Replacements in a nanobody against ribosomal protein bS6

The starting nanobody lies against the strands of the target, small ribosomal subunit protein bS6 from the Microgenomates group.

Target: MKLVKNSSQRDYEVTYLLTGDLLDAEVAKIRKEITDLVTKLKGKVVEEQDWERKLLAYKIRHLGKAHQEAIFTHLIVQLAPEKVRKLNKELDLHRQIMRHLIVQKEAGEAVEKKESETKKNIKKEESKK

Starting nanobody: QVQLVESGGGSVQAGGSLRLSCAASGRTDSIKTMAWFRQAPGKERENVAVIWLELGVLYYAESVKGRFTISRDNAKNTVYLQMNSLKPEDTAVYYCAASRSPRPRGYLTEPYDYWGQGTQVTVSS

Co-folded model of the target and the binder:
């Protein structure tokens, strides 16, 4: 039996769709619930982004009601891979979440030299000679 | 990795219709979002429509809402843009784009990972 003591956290993209009829205060409460869940699972929310209400490709029936719009939230989280299943199950059970998707960010190497280097590019602009 | 090939462009009279296709090949299982953009001469490239494949969500630019429809082939890695009630101002090169992320465009330095070569649409009065 291999003991995975070095389960390092990995970056995941978590996207979830709330029903489009929610009030802004309700959306804010749910977003906090989800970020708190990530923290409870010993993860870290690196970035949260909300999107405008979006039209659905087709109506989604959710809890007996048909919806034509959804409210998107996109997170980048750092989370141990073994905790992803728990997060996924909690999102599945949430009454106001119609759909969700968890994607592990790929650790592409040489090509994505990198948004972080971009942040430092000011220094590279300057060659004293 | 992923190649995108557009087809279906051409010339039509105002009021006419065209259907663009974008076929994806390669590592297509990694694609989460596909979109159409267009660029008219002397103008900036603009988003026309987006489909989030697994989430089943669509977006349309206001200028095309009600006239254009983005869709996908269920069994294929092909996305379509049905363009109805075409106007001369729809004249542009139309580009297909794809992303490995469900993140929206506009706040990324490179919002889409893959681009097609473009197909010309010309709408005459």
């Amino acid at each position: 039996m291999k003991l995975v003591k070095n389960s390092s956290q990995r970056d995941y993209e978590v996207t979830y769709l709330l029903t489009g009829d929610l009030l802004d205060a309700e959306v804010a409460k749910i977003r906090k619930e989800i970020t708190d869940l990530v923290t409870k699972l010993k993860g870290k929310v690196v970035e949260e982004q909300d999107w405008e209400r979006k039209l659905l490709a087709y109506k989604i029936r959710h809890l007996g009601k048909a919806h034509q719009e959804a409210i998107f939230t996109h997170l980048i989280v750092q989370l141990a891979p073994e905790k992803v299943r728990k997060l996924n199950k909690e999102l599945d059970l949430h009454r106001q979440i119609m759909r969700h998707l968890i994607v592990q960010k790929e650790a592409g190497e040489a090509v994505e030299k990198k948004e972080s280097e971009t942040k430092k590019n000011i220094k590279k602009e300057e060659s004293k000679k | 990795q992923v190649q995108l090939v557009e087809s279906g462009g051409g010339s039509v009279q105002a009021g006419g219709s065209l259907r663009l296709s974008c076929a994806a090949s390669g590592r297509t299982d990694s694609i989460k979002t596909m979109a159409w953009f267009r660029q008219a001469p002397g103008k900036e490239r603009e988003n026309v429509a987006v489909i989030w494949l697994e989430l089943g969500v669509l977006y349309y630019a206001e200028s095309v809402k009600g006239r254009f429809t983005i869709s996908r082939d269920n069994a294929k890695n092909t996305v379509y843009l049905q363009m109805n009630s075409l106007k001369p101002e729809d004249t542009a090169v139309y580009y297909c784009a794809a992303s490995r992320s469900p993140r929206p465009r506009g706040y990324l330095t490179e919002p889409y990972d893959y681009w097609g070569q473009g197909t010309q649409v010309t709408v005459s009065s």

Numbering is sequential along each chain. The binder's CDR2 packs against target Thr15, Leu17 and Phe72 and pairs its backbone with target Leu55 and Ala57, while CDR3 reaches target Glu13, Glu47 and Trp51. All structures and binding effects here are predictions and may be mistaken. Each trial makes replacements in the parent sequence, the best binder so far.

Trial 1. Q: Binder Leu58 in CDR2 bonds to the backbone of target Leu55 and touches Ala57. Binder Arg103 in CDR3 forms a salt bridge with target Glu47 and packs against His74. What do L58S and R103Q do? A: The modelled interface deteriorates sharply, and no reliable pose emerges. Lost nonpolar packing, lost charge or both may be responsible.

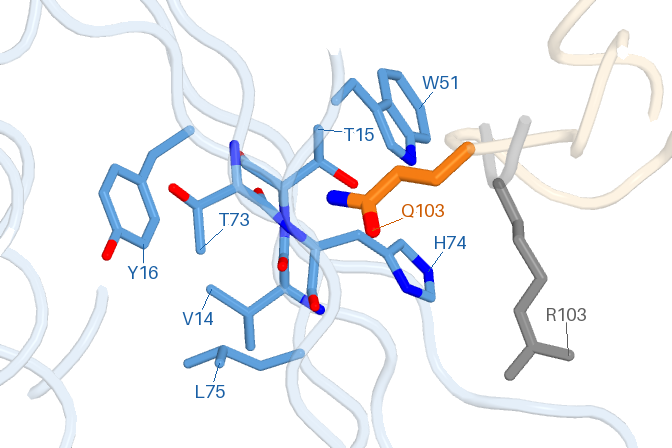
R103Q on the earlier pose near target Trp51 and His74, with the old side chain gray, the new one orange and target residues blue. The close-ups each come from a single predicted structure, whose polar contacts are dashed; the text follows the consensus of the predictions, so the two can differ.

Trial 2. Q: What about threonine at both sites, L58T and R103T? A: The calculation strongly disfavors the pair and cannot place the binder confidently. Threonine supplies neither leucine's bulk nor arginine's charge, but the effects cannot be separated.

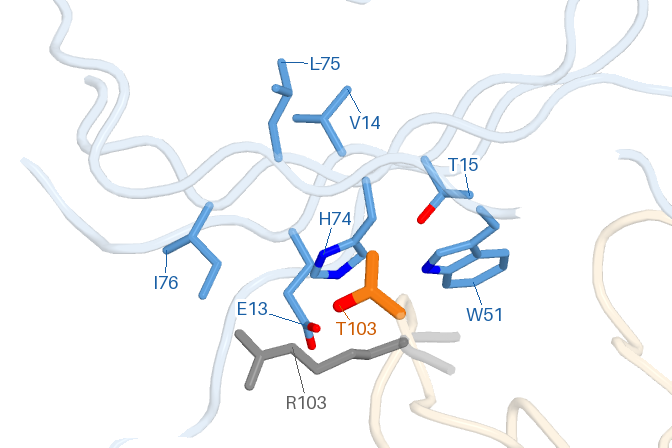
R103T on the earlier pose near target Trp51 and His74.

Trial 3. Q: Binder Pro104 rests on target Trp51, next to Arg103 and its salt bridge. How do R103K and P104R fare? A: The modelled interaction gets weaker. In a shifted pose, binder Arg104 bonds to the target's Asp50 backbone, touches Trp51 and pairs with Glu52, but binder Lys103 only grazes Trp51. The gains apparently fail to offset the losses.

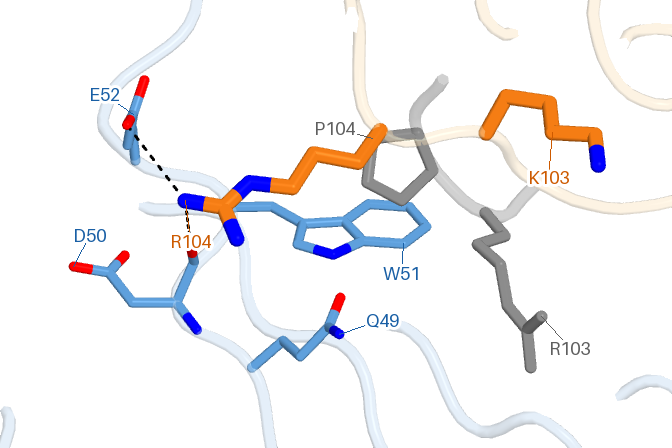
P104R and R103K near target Asp50, Trp51 and Glu52, with the old binder laid onto the new pose.

Trial 4. Q: What follows from L58T with P104L, changing the residues against target Ala57 and Trp51? A: They are predicted to destabilize the complex greatly, leaving no dependable pose. Loss of binder Leu58, shared with trials 1 and 2, is a plausible cause.

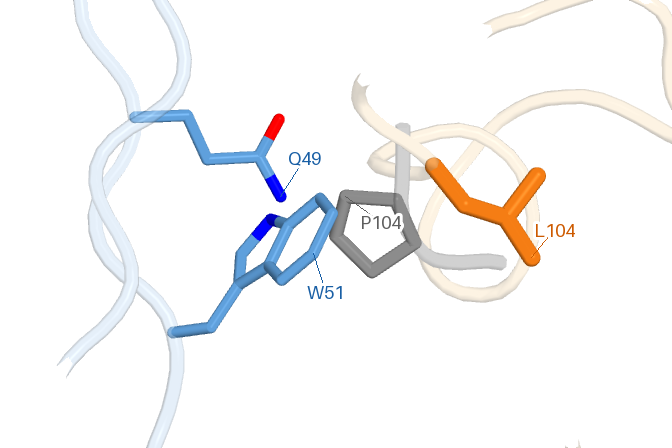
P104L on the earlier pose near target Gln49 and Trp51.

Trial 5. Q: Binder Leu55 nestles among target Thr15, Leu17, Phe72 and His100, while binder Tyr59 brushes target Lys54. What do L55R and Y59K do? A: They are computed to be highly unfavorable, with no trustworthy pose. A charge probably suits this largely nonpolar patch poorly, though binder Lys59 might also repel target Lys54.

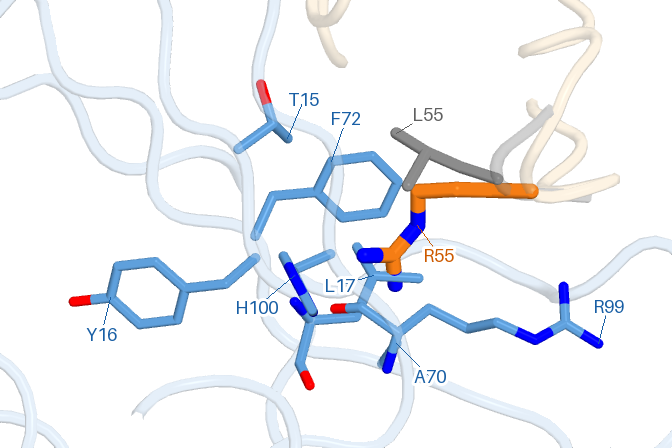
L55R on the earlier pose near target Thr15, Leu17 and Phe72.

Trial 6. Q: Binder Glu110 and Pro111 in CDR3 make no lasting target contact. What is the effect of E110S and P111A? A: The modelled interface improves, and this becomes the parent sequence. Neither new residue engages the target. Binder Trp52 gains target Lys54, while binder Arg103 and Pro104 leave target His74 and Trp51. The contacts do not explain the gain; altered loop flexibility might.

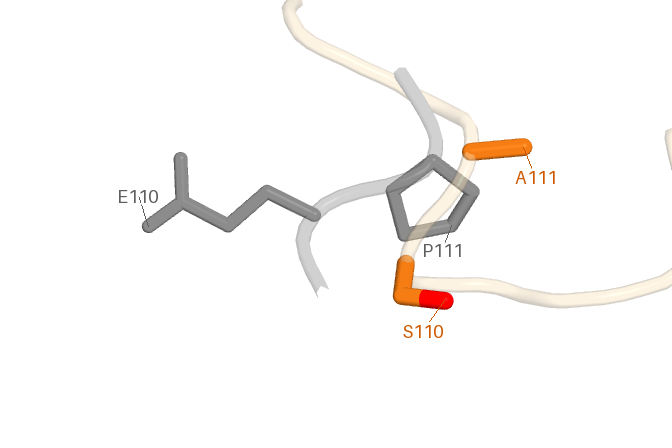
E110S and P111A, with no target residue close enough to draw.

Trial 7. Q: Binder Ser101 hydrogen-bonds to target Glu13, and binder Arg103 now lies near the like-charged target Lys105. How do S101L and R103E fare? A: The modelled interaction gets much weaker, and the pose is uncertain. Leucine's side chain cannot keep the hydrogen bond, and glutamate may be repelled by nearby target acids.

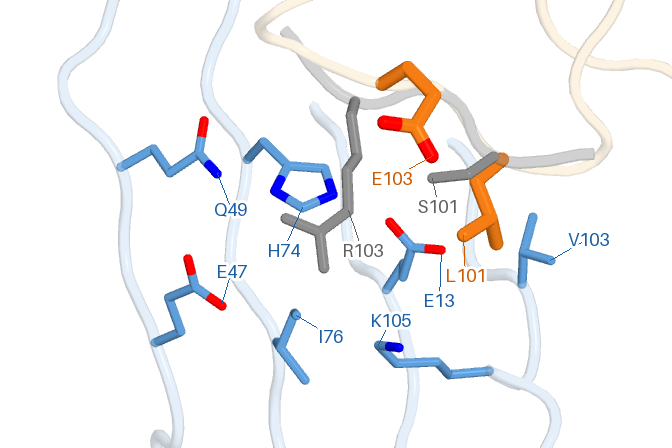
R103E and S101L on the earlier pose near target Glu13, Glu47 and Lys105.

Trial 8. Q: In CDR3, binder Pro102 packs against target Leu101, and binder Thr109 has no stable contact. What do P102T and T109P do? A: The pair is strongly disfavored by the calculation. Binder Thr102 hydrogen-bonds to target Glu13 and Thr15, and Pro109 stays clear of the target, so the contacts offer little explanation. Proline might distort the loop.

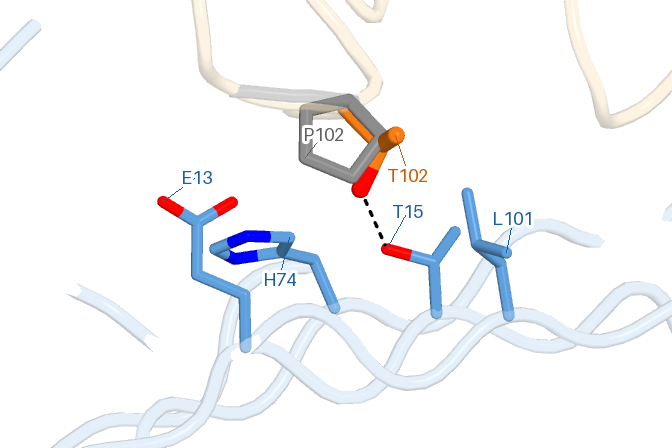
P102T near target Glu13, Thr15 and Leu101, with the old binder laid onto the new pose.

Trial 9. Q: What if the same two positions receive P102T and T109I? A: These are predicted to stabilize the complex and enter the parent sequence. The pose shifts, with binder Thr102 bonding to target Glu13 and Thr15, and binder Arg27 pairing with target Glu106. Only position 109 differs from trial 8, so isoleucine is favored over proline there, presumably through loop shape, since neither engages the target.

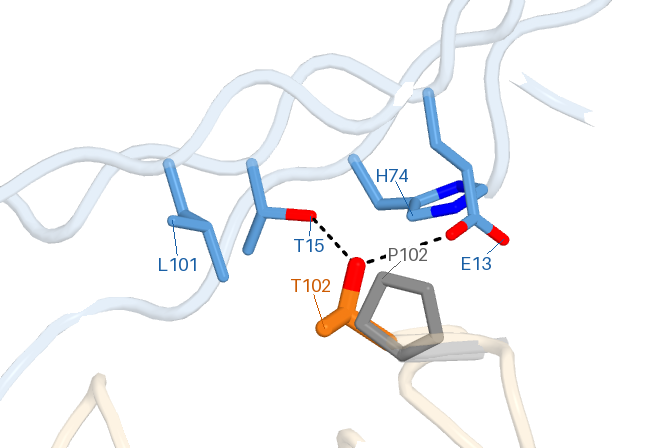
P102T near target Glu13 and Thr15, with the old binder laid onto the new pose.

Trial 10. Q: Binder Arg100 in CDR3 pairs with target Glu106 and Glu109. Binder Arg103 pairs with target Glu47 and Glu117 but sits near Lys105. What do R100Q and R103T do? A: The modelled interface is about as good as before, and the parent sequence stays. The pose moves, binder Gln100 makes only glancing contacts, and binder Thr103 hydrogen-bonds to target Gln49. These salt bridges seem dispensable here.

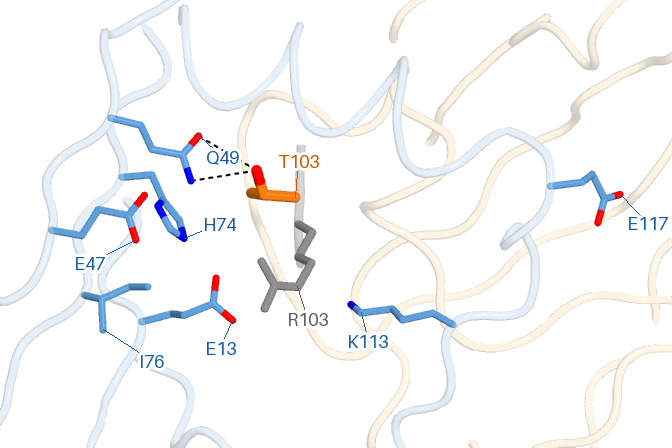
R103T near target Glu47, Gln49 and Glu117.

Trial 11. Q: Binder Ser101 bonds to target Glu13, while binder Arg105 skims target Gln49 and Glu52, among others. How do S101R and R105Q fare? A: They are computed to be unfavorable. Binder Arg101 forms a salt bridge with target Glu13 but approaches Lys105, and binder Gln105 remains peripheral. Packing on target Leu101 and His74 is lost elsewhere, suggesting crowding or repulsion.

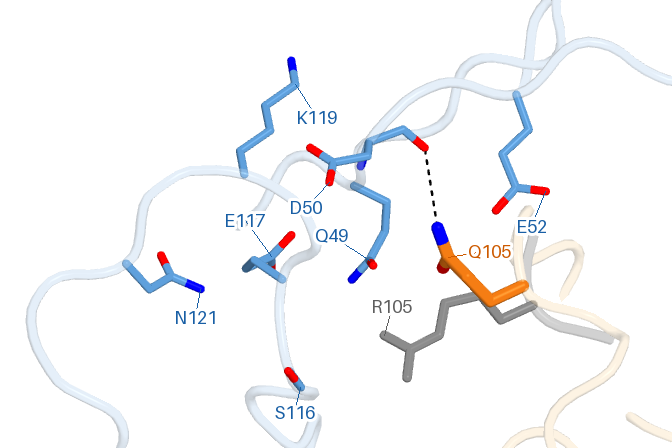
R105Q near target Gln49, Asp50 and Glu52.

Trial 12. Q: Binder Ser30 in CDR1 has no lasting contact, Arg103 holds its salt bridges, and Pro104 touches target Gln49, Lys54, Phe72 and His74. What follows from S30R, R103T and P104V? A: The modelled interaction gets stronger, and all three join the parent sequence. In an adjusted pose, binder Arg30 pairs with target Glu106, and binder Thr103 bonds to target Gln49. Binder Val104 packs against target Glu52 and Phe72, and its backbone bonds to Gln49 and Lys54. Valine offers a backbone NH that proline lacks, though no replacement can be credited alone.

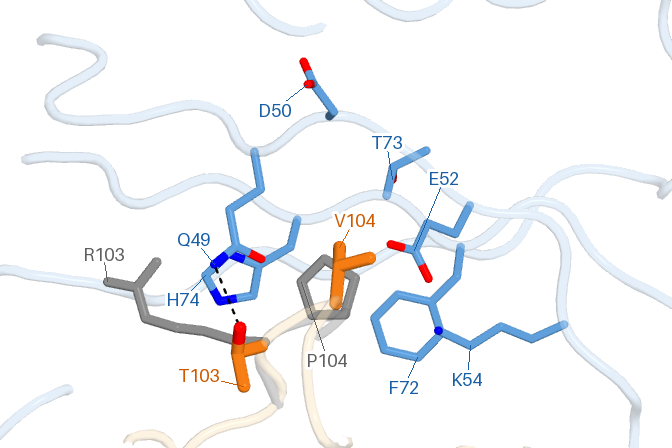
P104V and R103T near target Gln49, Lys54 and Phe72, with the old binder laid onto the new pose.

Trial 13. Q: In CDR2, binder Glu54 touches target Leu101, and binder Val57 fits against target Leu17, Lys54 and Phe72. What do E54W and V57M do? A: The modelled interface deteriorates greatly. Binder Trp54 adds target Arg99 and His100, and binder Met57 adds target Leu56, but the pose shifts and binder Arg30 loses its salt bridge. The extra bulk may displace the nanobody.

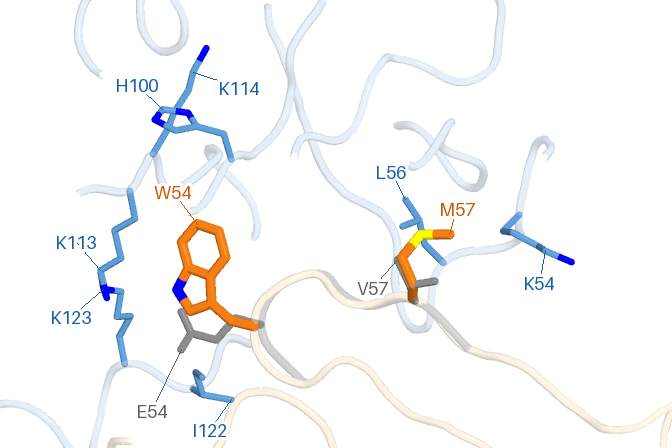
V57M and E54W near target Lys54, Leu56 and His100, with the old binder laid onto the new pose.

Trial 14. Q: Binder Leu58 lies against target Leu55 and Ala57, while binder Tyr114 makes no stable contact. How do L58Y and Y114A fare? A: The calculation disfavors them heavily. Binder Tyr58 packs against target Ala57 and Tyr58, and its backbone bond moves from target Leu55 to Ala57. Binder Leu55 loses target Phe72. The ring may force CDR2 out of register, although Y114A could also unsettle CDR3.

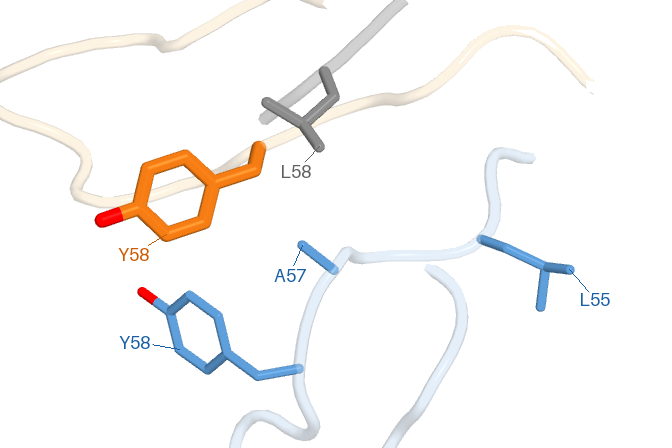
L58Y near target Leu55, Ala57 and Tyr58.

Trial 15. Q: Binder Arg30 pairs with target Glu106, and binder Gly56 bonds to the backbone of target Ala57. What is the effect of R30Y and G56T? A: Predicted stability is essentially unchanged, so the parent sequence stays. In a shifted pose, binder Tyr30 rests on target Ala107, while binder Thr56 keeps the backbone bond and adds target Tyr58 and Arg99. Gains and losses may cancel.

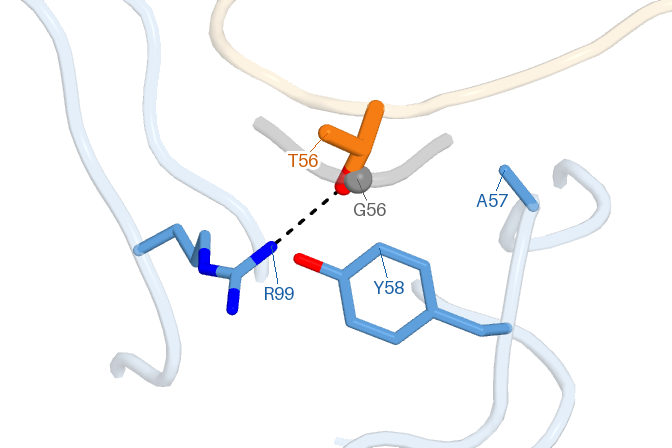
G56T near target Ala57, Tyr58 and Arg99.

Trial 16. Q: With binder Gly56 bonded to target Ala57 and binder Arg100 paired with target Glu109, what do G56D and R100N do? A: They are predicted to destabilize the complex severely. Neither new residue holds a contact, and binder Leu58 loses its backbone bond as the pose moves. Since trial 10 tolerated losing Arg100, disrupted CDR2 pairing is the likelier cause.

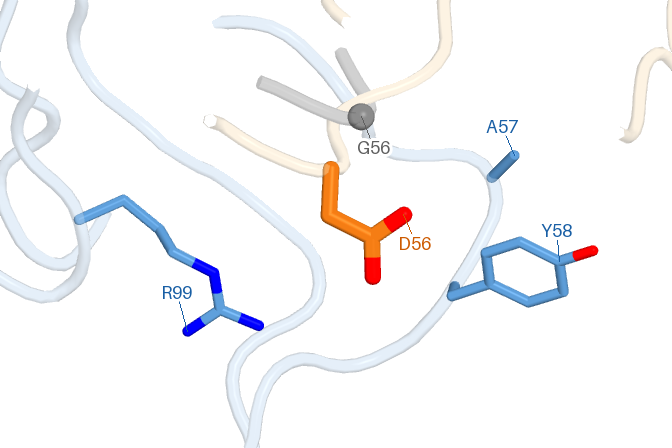
G56D near target Ala57, Tyr58 and Arg99.

The best design comes from trial 12 and carries S30R, P102T, R103T, P104V, T109I, E110S and P111A. Its modelled interface is confident and greatly improved over the start.

Final nanobody: QVQLVESGGGSVQAGGSLRLSCAASGRTDRIKTMAWFRQAPGKERENVAVIWLELGVLYYAESVKGRFTISRDNAKNTVYLQMNSLKPEDTAVYYCAASRSTTVRGYLISAYDYWGQGTQVTVSS

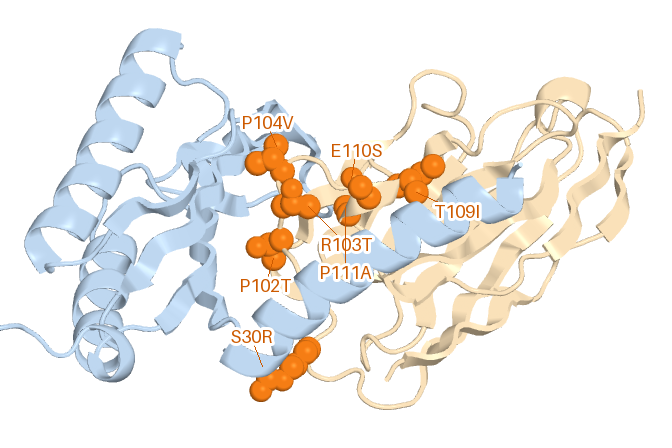
The final complex, with the target pale blue, the binder pale orange and side chains that differ from the start as orange spheres.

For this target, the predictions favor compact nonpolar side chains in CDR2: binder Leu55 and Val57 against target Phe72 and its neighbors, and Leu58 against target Leu55 and Ala57. Glycine or threonine at binder position 56 preserves the backbone pairing. In CDR3 they favor small hydroxyl side chains at 101 to 103, facing target Glu13, Thr15 and Gln49, followed by valine at 104. Binder Arg30 and Arg100 complement target Glu106 and Glu109, though neither seems essential. Judging from combined replacements, the changes to avoid are charge at binder positions 55 and 56, added bulk at 54, 57 and 101, loss of Leu58, and proline at 109.